The starting design is a 64-residue minibinder that lays two helices against its target, a CarD-like/TRCF RNAP-interacting domain-containing protein from Amedibacterium intestinale.

Target sequence: MPEVGDIVLYRLVVSEFYGIEKEKKNSFCKIRSLEGDGCEFKVPYENVSIHMRTIPNTNELEELLNSLKEMHLYQITRTAVDKICRPVINSFDMEEWMHLLLSLFADKKRAGREKRKFSQKEAMYYHILMQRFISIFSYVLKKDNMQIEKMLLDKLEAAT

Starting design: NDGLTIKEQLIEIAKDFDIYAQAIAVKLKDAAKSGSKAVKKAKNDFMKASNYILDQIELAANKQ

Co-folded model of the target and the binder:
Amino acid sequence: MPEVGDIVLYRLVVSEFYGIEKEKKNSFCKIRSLEGDGCEFKVPYENVSIHMRTIPNTNELEELLNSLKEMHLYQITRTAVDKICRPVINSFDMEEWMHLLLSLFADKKRAGREKRKFSQKEAMYYHILMQRFISIFSYVLKKDNMQIEKMLLDKLEAAT
Amino acid sequence: NDGLTIKEQLIEIAKDFDIYAQAIAVKLKDAAKSGSKAVKKAKNDFMKASNYILDQIELAANKQ
Repeated sequence: MPEVGDIVLYRLVVSEFYGIEKEKKNSFCKIRSLEGDGCEFKVPYENVSIHMRTIPNTNELEELLNSLKEMHLYQITRTAVDKICRPVINSFDMEEWMHLLLSLFADKKRAGREKRKFSQKEAMYYHILMQRFISIFSYVLKKDNMQIEKMLLDKLEAAT
Repeated sequence: NDGLTIKEQLIEIAKDFDIYAQAIAVKLKDAAKSGSKAVKKAKNDFMKASNYILDQIELAANKQ
């Protein structure tokens, strides 16, 4: 269980757990987003275990990037986009997130070469995952969002 | 098993809401990078409101 003062992932956003507040018969955890301008939330204490996770360290992120070369791309047909993507988006598994991101990236490249539209649903899931990784990598590696986005795109390009 | 309990239904609703809230948040965060104070406020208000709604659905699920 995270403690007050810990840096965590709350609903997969890099955040600070900075206090506990009691209001009548309810307890709340005070959470501040560390993405950009510091949006603050009060979260019911009983929901903490559902959504709060430890933040990965540098070694875990480096291992994740190194795993890209071992991933086998899968195809995401237009009729199966939600069925394939939703469980991954809702999971807490960074390897599953990266595997899906790589597969979406490959389809995005193929769509561009074939002059067809990358679907709105695929684009939605792609942008959710890219933003999720940009935020996590940027905080852990202490680099700005533009540097991280370029690094991620380079790694994804090399693996497709 | 095709039948979901009320608790399971509420949890699935929260998961659905969360995905679309994340998609909207990505777009709002993008717009806020170059946007006015009003756009940055709208982004923060959306993030707080969506979190509150998710919490209420999940609390209701836990009472089932």

In binder helix 1, I19, Y20, A23 and V26 cover a helical surface of the target that includes I89, M124 and I128, while the binder's D16 and Q22 make polar contacts with target R86 and R132. Helix 2 runs along target strands and loops, past C39, F41 and P44, with the binder's N51, D55 and E58 gathered around target R11.

The structures described here are predictions, and every verdict on binding is computed from them rather than measured. Each variant is made from, and compared with, the best design so far, called the reference. All mutations are in the binder.

## Variant 1: D16E/I19W/E58D

In the starting design, D16 forms a salt bridge with target R86, I19 lies against target R86, I89 and N90, and E58 interacts with target R11 and H51. Predicted binding is greatly reduced by D16E/I19W/E58D, and the model cannot place the binder reliably. Tryptophan may be too bulky for the site, but both acids also change their reach, so no single mutation can be blamed.

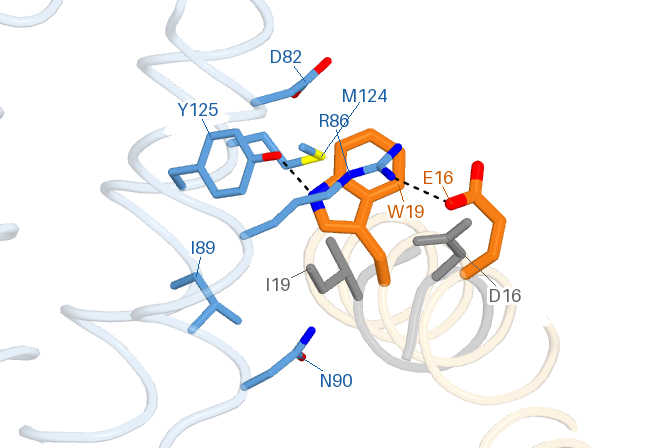
I19W and D16E near target R86, I89 and N90, with old side chains in gray, new ones in orange and target residues in blue. In every panel, a dashed line is a polar contact in that particular model; the text follows the consensus of the predictions, so the two can differ.

## Variant 2: D55N

D55N neutralizes a helix 2 aspartate that pairs with target R11 and rests on target P44. The modelled interface improves, and this variant becomes the reference. N55 keeps the P44 contact and gives up the salt bridge, while hydrogen bonds appear from binder S50 to target R11 and from binder N51 to the backbone of target K42. Removing the charge may free the arginine to settle among other partners.

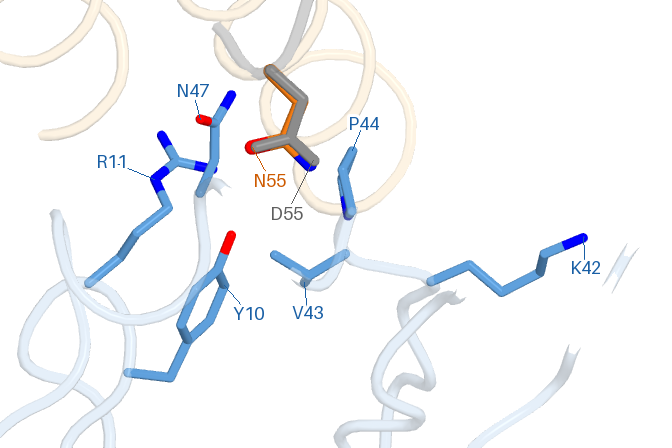
D55N beside target R11, K42 and P44.

## Variant 3: N55V/E58K/N62D

N55V/E58K/N62D alters the far end of helix 2. Here N55 touches target P44, E58 contacts target I50 and hydrogen-bonds to target H51, and N62 hydrogen-bonds to target N47. Predicted binding is essentially unchanged, and the reference stands. V55 and K58 retain the contacts with P44 and H51, but D62 sits near the like charge of target E46. Binder N51 also loses its bond to target K42, and binder L54 leaves target H51. The region may be tolerant, or opposing effects may cancel.

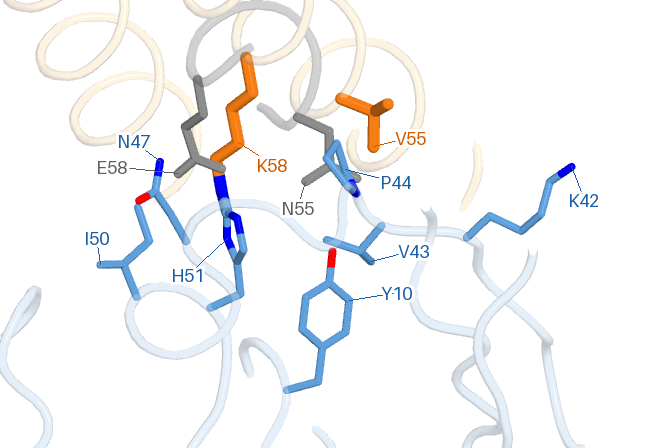
N55V and E58K near target P44, I50 and H51.

## Variant 4: D18G

In the reference, D18 of helix 1 forms a salt bridge with target R11, and D18G removes that side chain. The result is a large predicted loss, with no dependable bound arrangement. The aspartate probably holds the arginine in place, although the flexibility of glycine could also destabilize the helix.

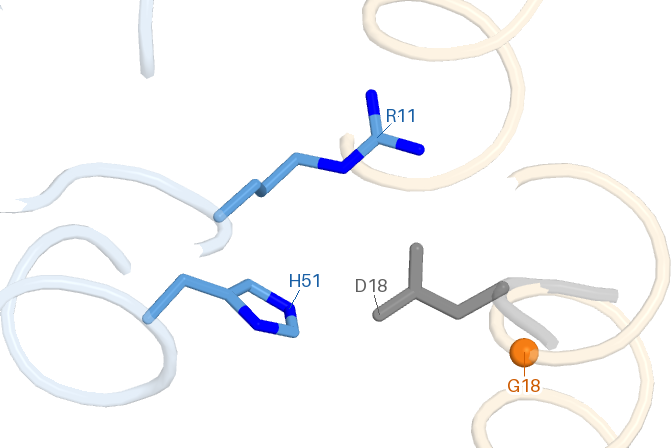
D18G overlaid on the reference pose, with target R11 and H51.

## Variant 5: K29M

K29M replaces a helix 1 lysine that pairs with target E35 and leans on target Q131. Predicted binding is stronger, so the mutation is carried forward. M29 retains the Q131 contact without the salt bridge. An ion pair at the rim of an interface is often worth little, and an uncharged chain may pack there at a lower cost in displaced water.

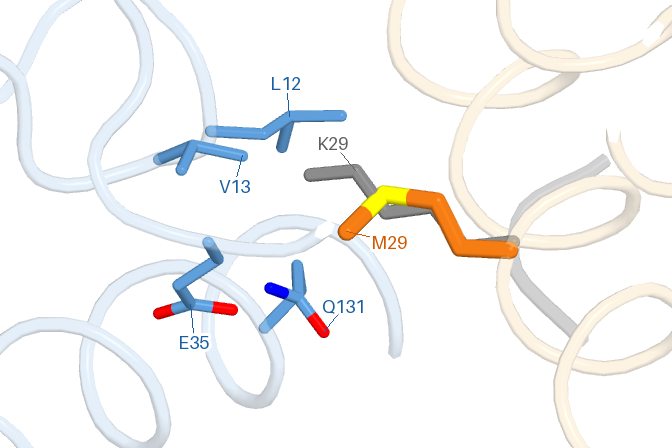
K29M near target E35 and Q131.

## Variant 6: Q22E

Q22 sits among target R11, L12 and I128 and hydrogen-bonds to target R132. With Q22E, the modelled interface deteriorates, and the reference is retained. Glutamate keeps the same neighbours and forms a salt bridge with R132, while binder V26 gains contact with target I128. The contacts alone do not explain the loss, though partly burying a charge between nonpolar residues may cost more than the ion pair returns.

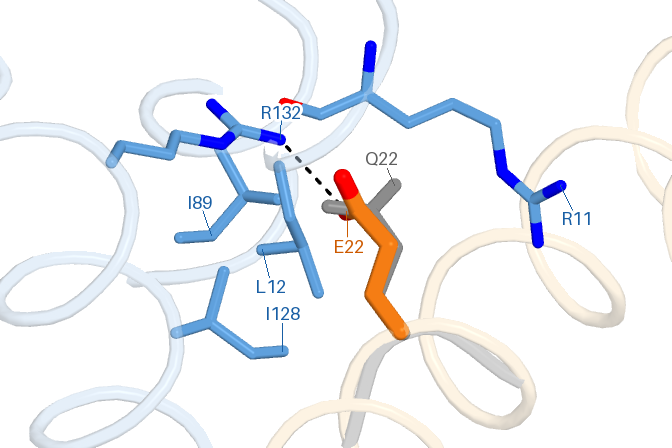
Q22E among target R11, L12, I128 and R132.

## Variant 7: N62K

Near the end of helix 2, N62 hydrogen-bonds to target E46 and N47. N62K makes no appreciable difference to predicted binding and is not kept. The lysine bonds to N47 and to the backbone of E46, without forming a salt bridge. It appears simply to exchange one set of peripheral polar contacts for another.

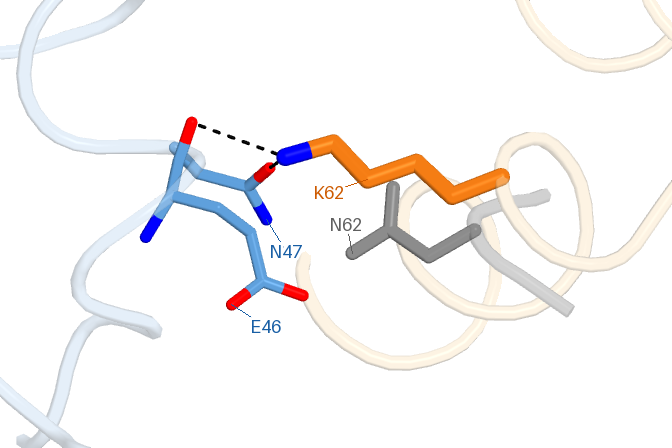
N62K beside target E46 and N47.

## Variant 8: N51W

N51W replaces an asparagine that lies on target F41 and hydrogen-bonds to target Y10 and the K42 backbone. Predicted binding is much weaker. The tryptophan touches Y10, R11 and F41 but makes neither hydrogen bond, and binder M47 loses contact with F41. The large ring probably crowds a site better suited to a compact polar group.

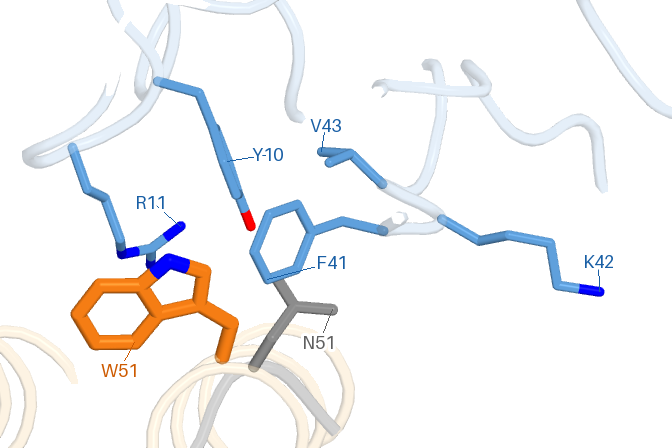
N51W among target Y10, R11, F41 and K42.

## Variant 9: K15A

K15A shortens a helix 1 lysine that only grazes target R86 and N90. Predicted binding holds steady, and the reference stays as it is. Alanine still brushes N90, and the rest of the lysine seems to contribute little in this design.

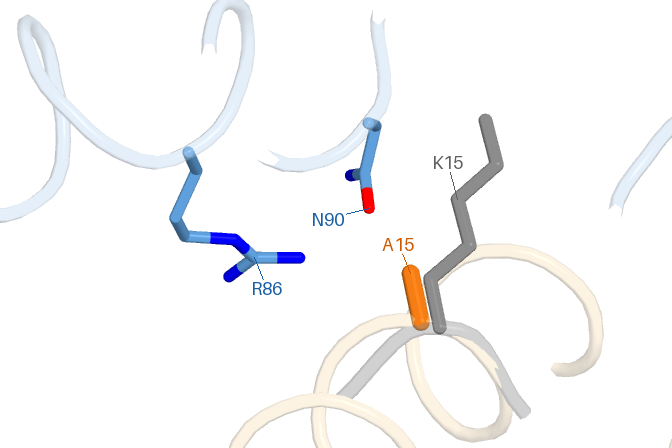
K15A near target R86 and N90.

## Variant 10: I19Q

I19Q puts a polar side chain where isoleucine fits against target R86, I89 and M124. This brings a predicted loss, and isoleucine is retained. Glutamine touches M124 and Y125 but no longer R86 or I89. Its amide is probably a poor substitute for a branched hydrocarbon on this largely nonpolar patch.

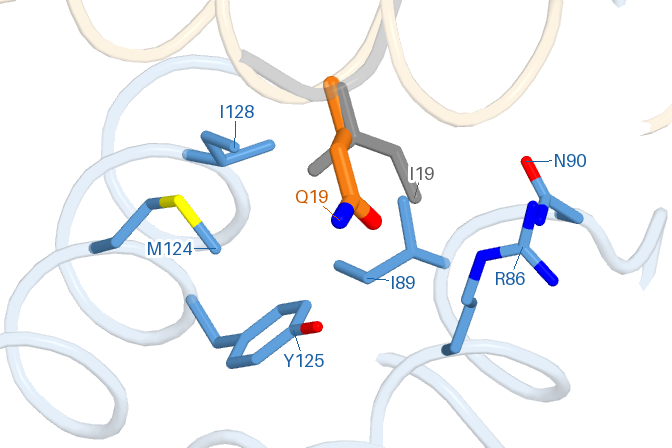
I19Q with target R86, I89, M124 and Y125.

## Variant 11: Q22Y

Q22Y introduces an aromatic ring in place of the glutamine that lies between target R11, L12 and I128 and bonds to target R132. Predicted binding falls sharply, and the binder no longer docks convincingly. The space may be too tight for tyrosine. Together with Q22E, this suggests that the site is sensitive to both size and charge.

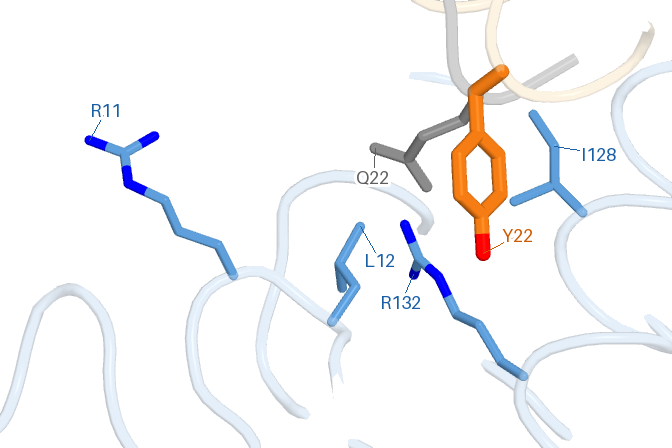
Q22Y with target R11, L12, I128 and R132.

## Variant 12: V26L

V26L enlarges a helix 1 residue that contacts target L12, H127 and Q131. The modelled interface neither improves nor deteriorates appreciably, so valine remains. Leucine keeps these neighbours and also reaches target I128. Either aliphatic side chain appears to cover the surface adequately.

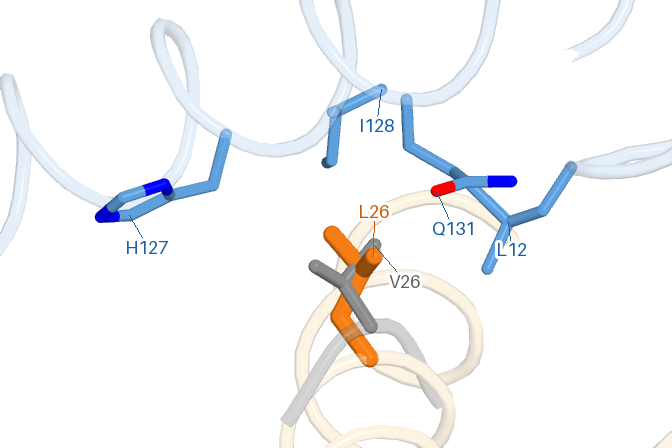
V26L among target L12, H127, I128 and Q131.

## Variant 13: E58D

E58 rests against target N47 and H51 and hydrogen-bonds to the histidine. E58D, now tested alone, leaves predicted binding about the same and is not adopted. The shorter acid still touches N47 and bonds to H51, although binder K48 slips off target C39. This tolerance points toward D16E or I19W as the cause of the loss in variant 1, with the caveat that the reference has since changed.

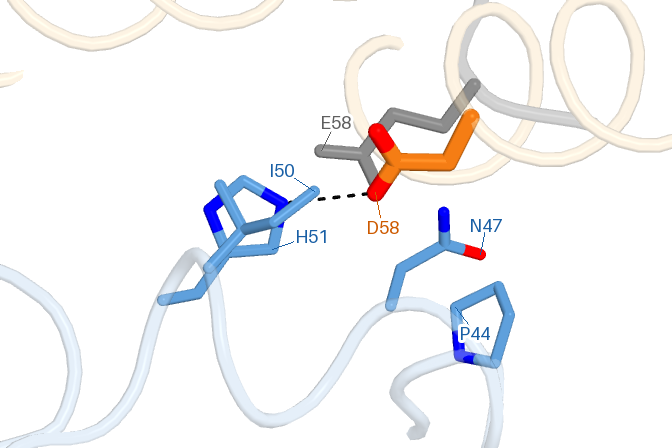
E58D near target N47 and H51.

## Variant 14: A25I/N51S/E58T

A25I/N51S/E58T involves both helices. A25 makes only marginal contact with target L12, N51 engages target Y10, F41 and the K42 backbone, and E58 meets target N47 and H51. Predicted binding is improved, and all three mutations enter the reference.

I25 now packs against L12. S51 keeps the Y10 hydrogen bond and the F41 contact but not the bond to K42, and T58 touches N47 while letting go of H51. The backbone of binder M47 also gains a hydrogen bond to target R11. Fuller nonpolar packing and a closer fit of helix 2 are both plausible explanations, but the contributions cannot be separated.

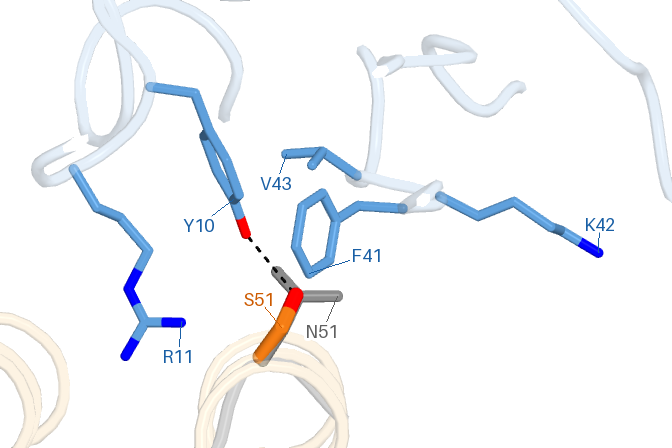
N51S with target Y10, R11, F41 and K42.

## Variant 15: N62A

N62A removes an amide that touches target E46 and hydrogen-bonds to target N47. There is no clear predicted gain or loss, and the reference is kept. Alanine retains only the E46 contact. As with the lysine tried earlier, the outcome suggests that the exact polar contacts at this end of the helix matter little.

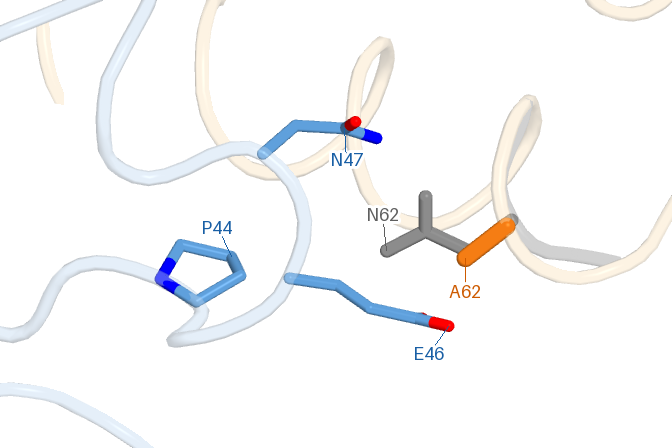
N62A near target P44, E46 and N47.

## Variant 16: S50Y

S50Y exchanges a small hydroxyl-bearing residue, hydrogen-bonded to target R11, for a large one. The modelled interface deteriorates markedly. Tyrosine still bonds to R11 and also lies against it, but the bond from the binder's M47 backbone to that arginine disappears. Binder I11 and V26 lose contact with target I50 and L12, respectively, while binder M29, T58 and N62 make new interactions. Changes on both helices suggest that the ring pushes the binder into a poorer fit.

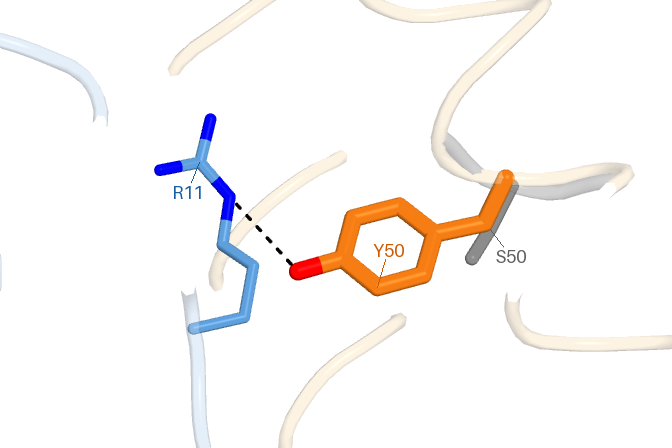
S50Y beside target R11.

## Variant 17: I19V/Y20E/K48T

In the reference, I19 contacts target R86, I89 and M124, Y20 covers M124 and hydrogen-bonds to target K121, and K48 touches target C39. I19V/Y20E/K48T makes predicted binding far weaker and leaves the binder's placement uncertain. Shrinking residue 19 while replacing the neighbouring ring with a charge probably strips nonpolar cover from M124, although none of these mutations is tested alone.

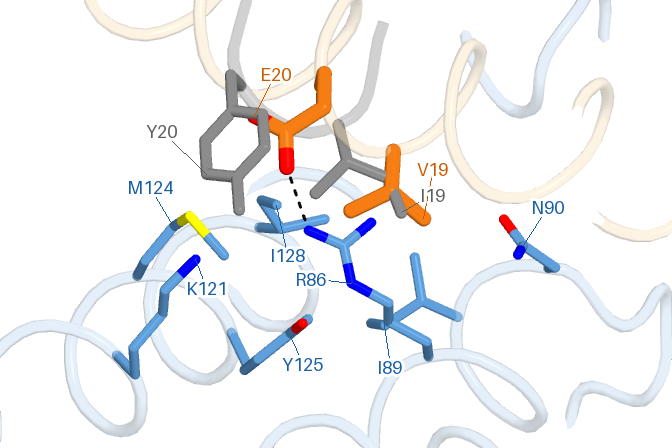
I19V and Y20E near target R86, I89, K121 and M124.

## Variant 18: K48V

K48V substitutes a short, branched side chain for the helix 2 lysine that rests on target C39. Predicted binding is effectively unchanged, and the mutation is not carried forward. Valine preserves the C39 contact, suggesting that neither the length nor the charge of lysine is needed.

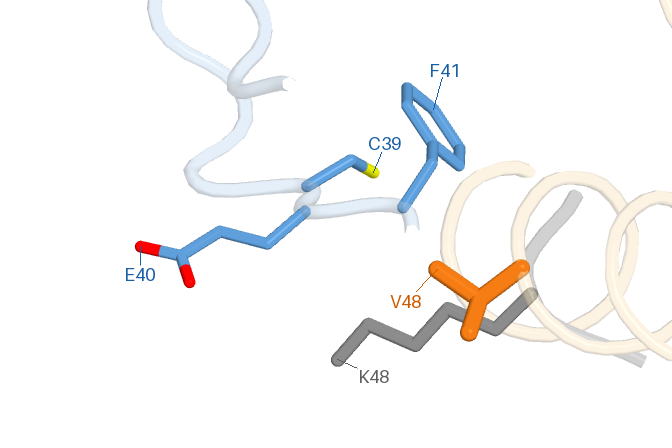
K48V beside target C39, E40 and F41.

## The final design and the target's preferences

The best design overall is variant 14, which carries A25I/K29M/N51S/D55N/E58T relative to the start. Its predicted binding is far stronger than that of the starting design, and its interface is modelled with confidence.

Final design: NDGLTIKEQLIEIAKDFDIYAQAIIVKLMDAAKSGSKAVKKAKNDFMKASSYILNQITLAANKQ

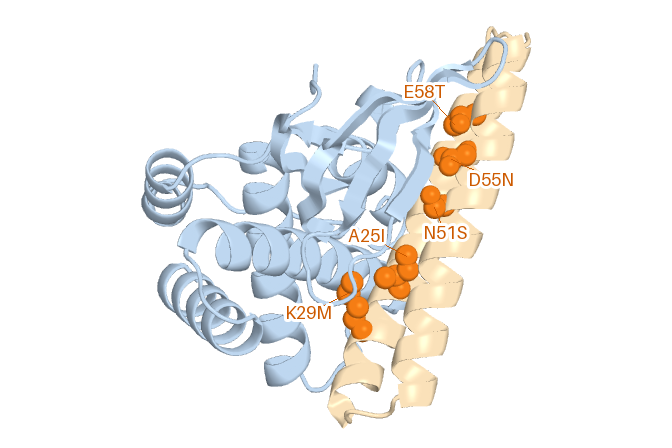
The final complex, with the target in pale blue, the binder in pale orange and side chains that differ from the start as orange spheres.

Along helix 1, the predictions favor nonpolar cover for target L12, I89, M124 and I128. Isoleucine suits binder position 19, valine or leucine suits 26, and neutral glutamine is preferred at 22, where it reaches target R132. Methionine does better than lysine at 29. Y20 and I25 fit the same pattern, although their individual contributions are not isolated.

Around target R11, the predictions favor an aspartate at binder position 18, compact polar residues at 50 and 51, and neutral asparagine over aspartate at 55. Binder positions 15, 48, 58 and 62 appear more permissive. The changes to avoid are large aromatic residues at 22, 50 and 51, glutamate at 22, glutamine at 19 and glycine at 18. Salt bridges are an unreliable guide on this target, where the predictions mostly favor well-fitted nonpolar packing and small polar groups that leave room around R11.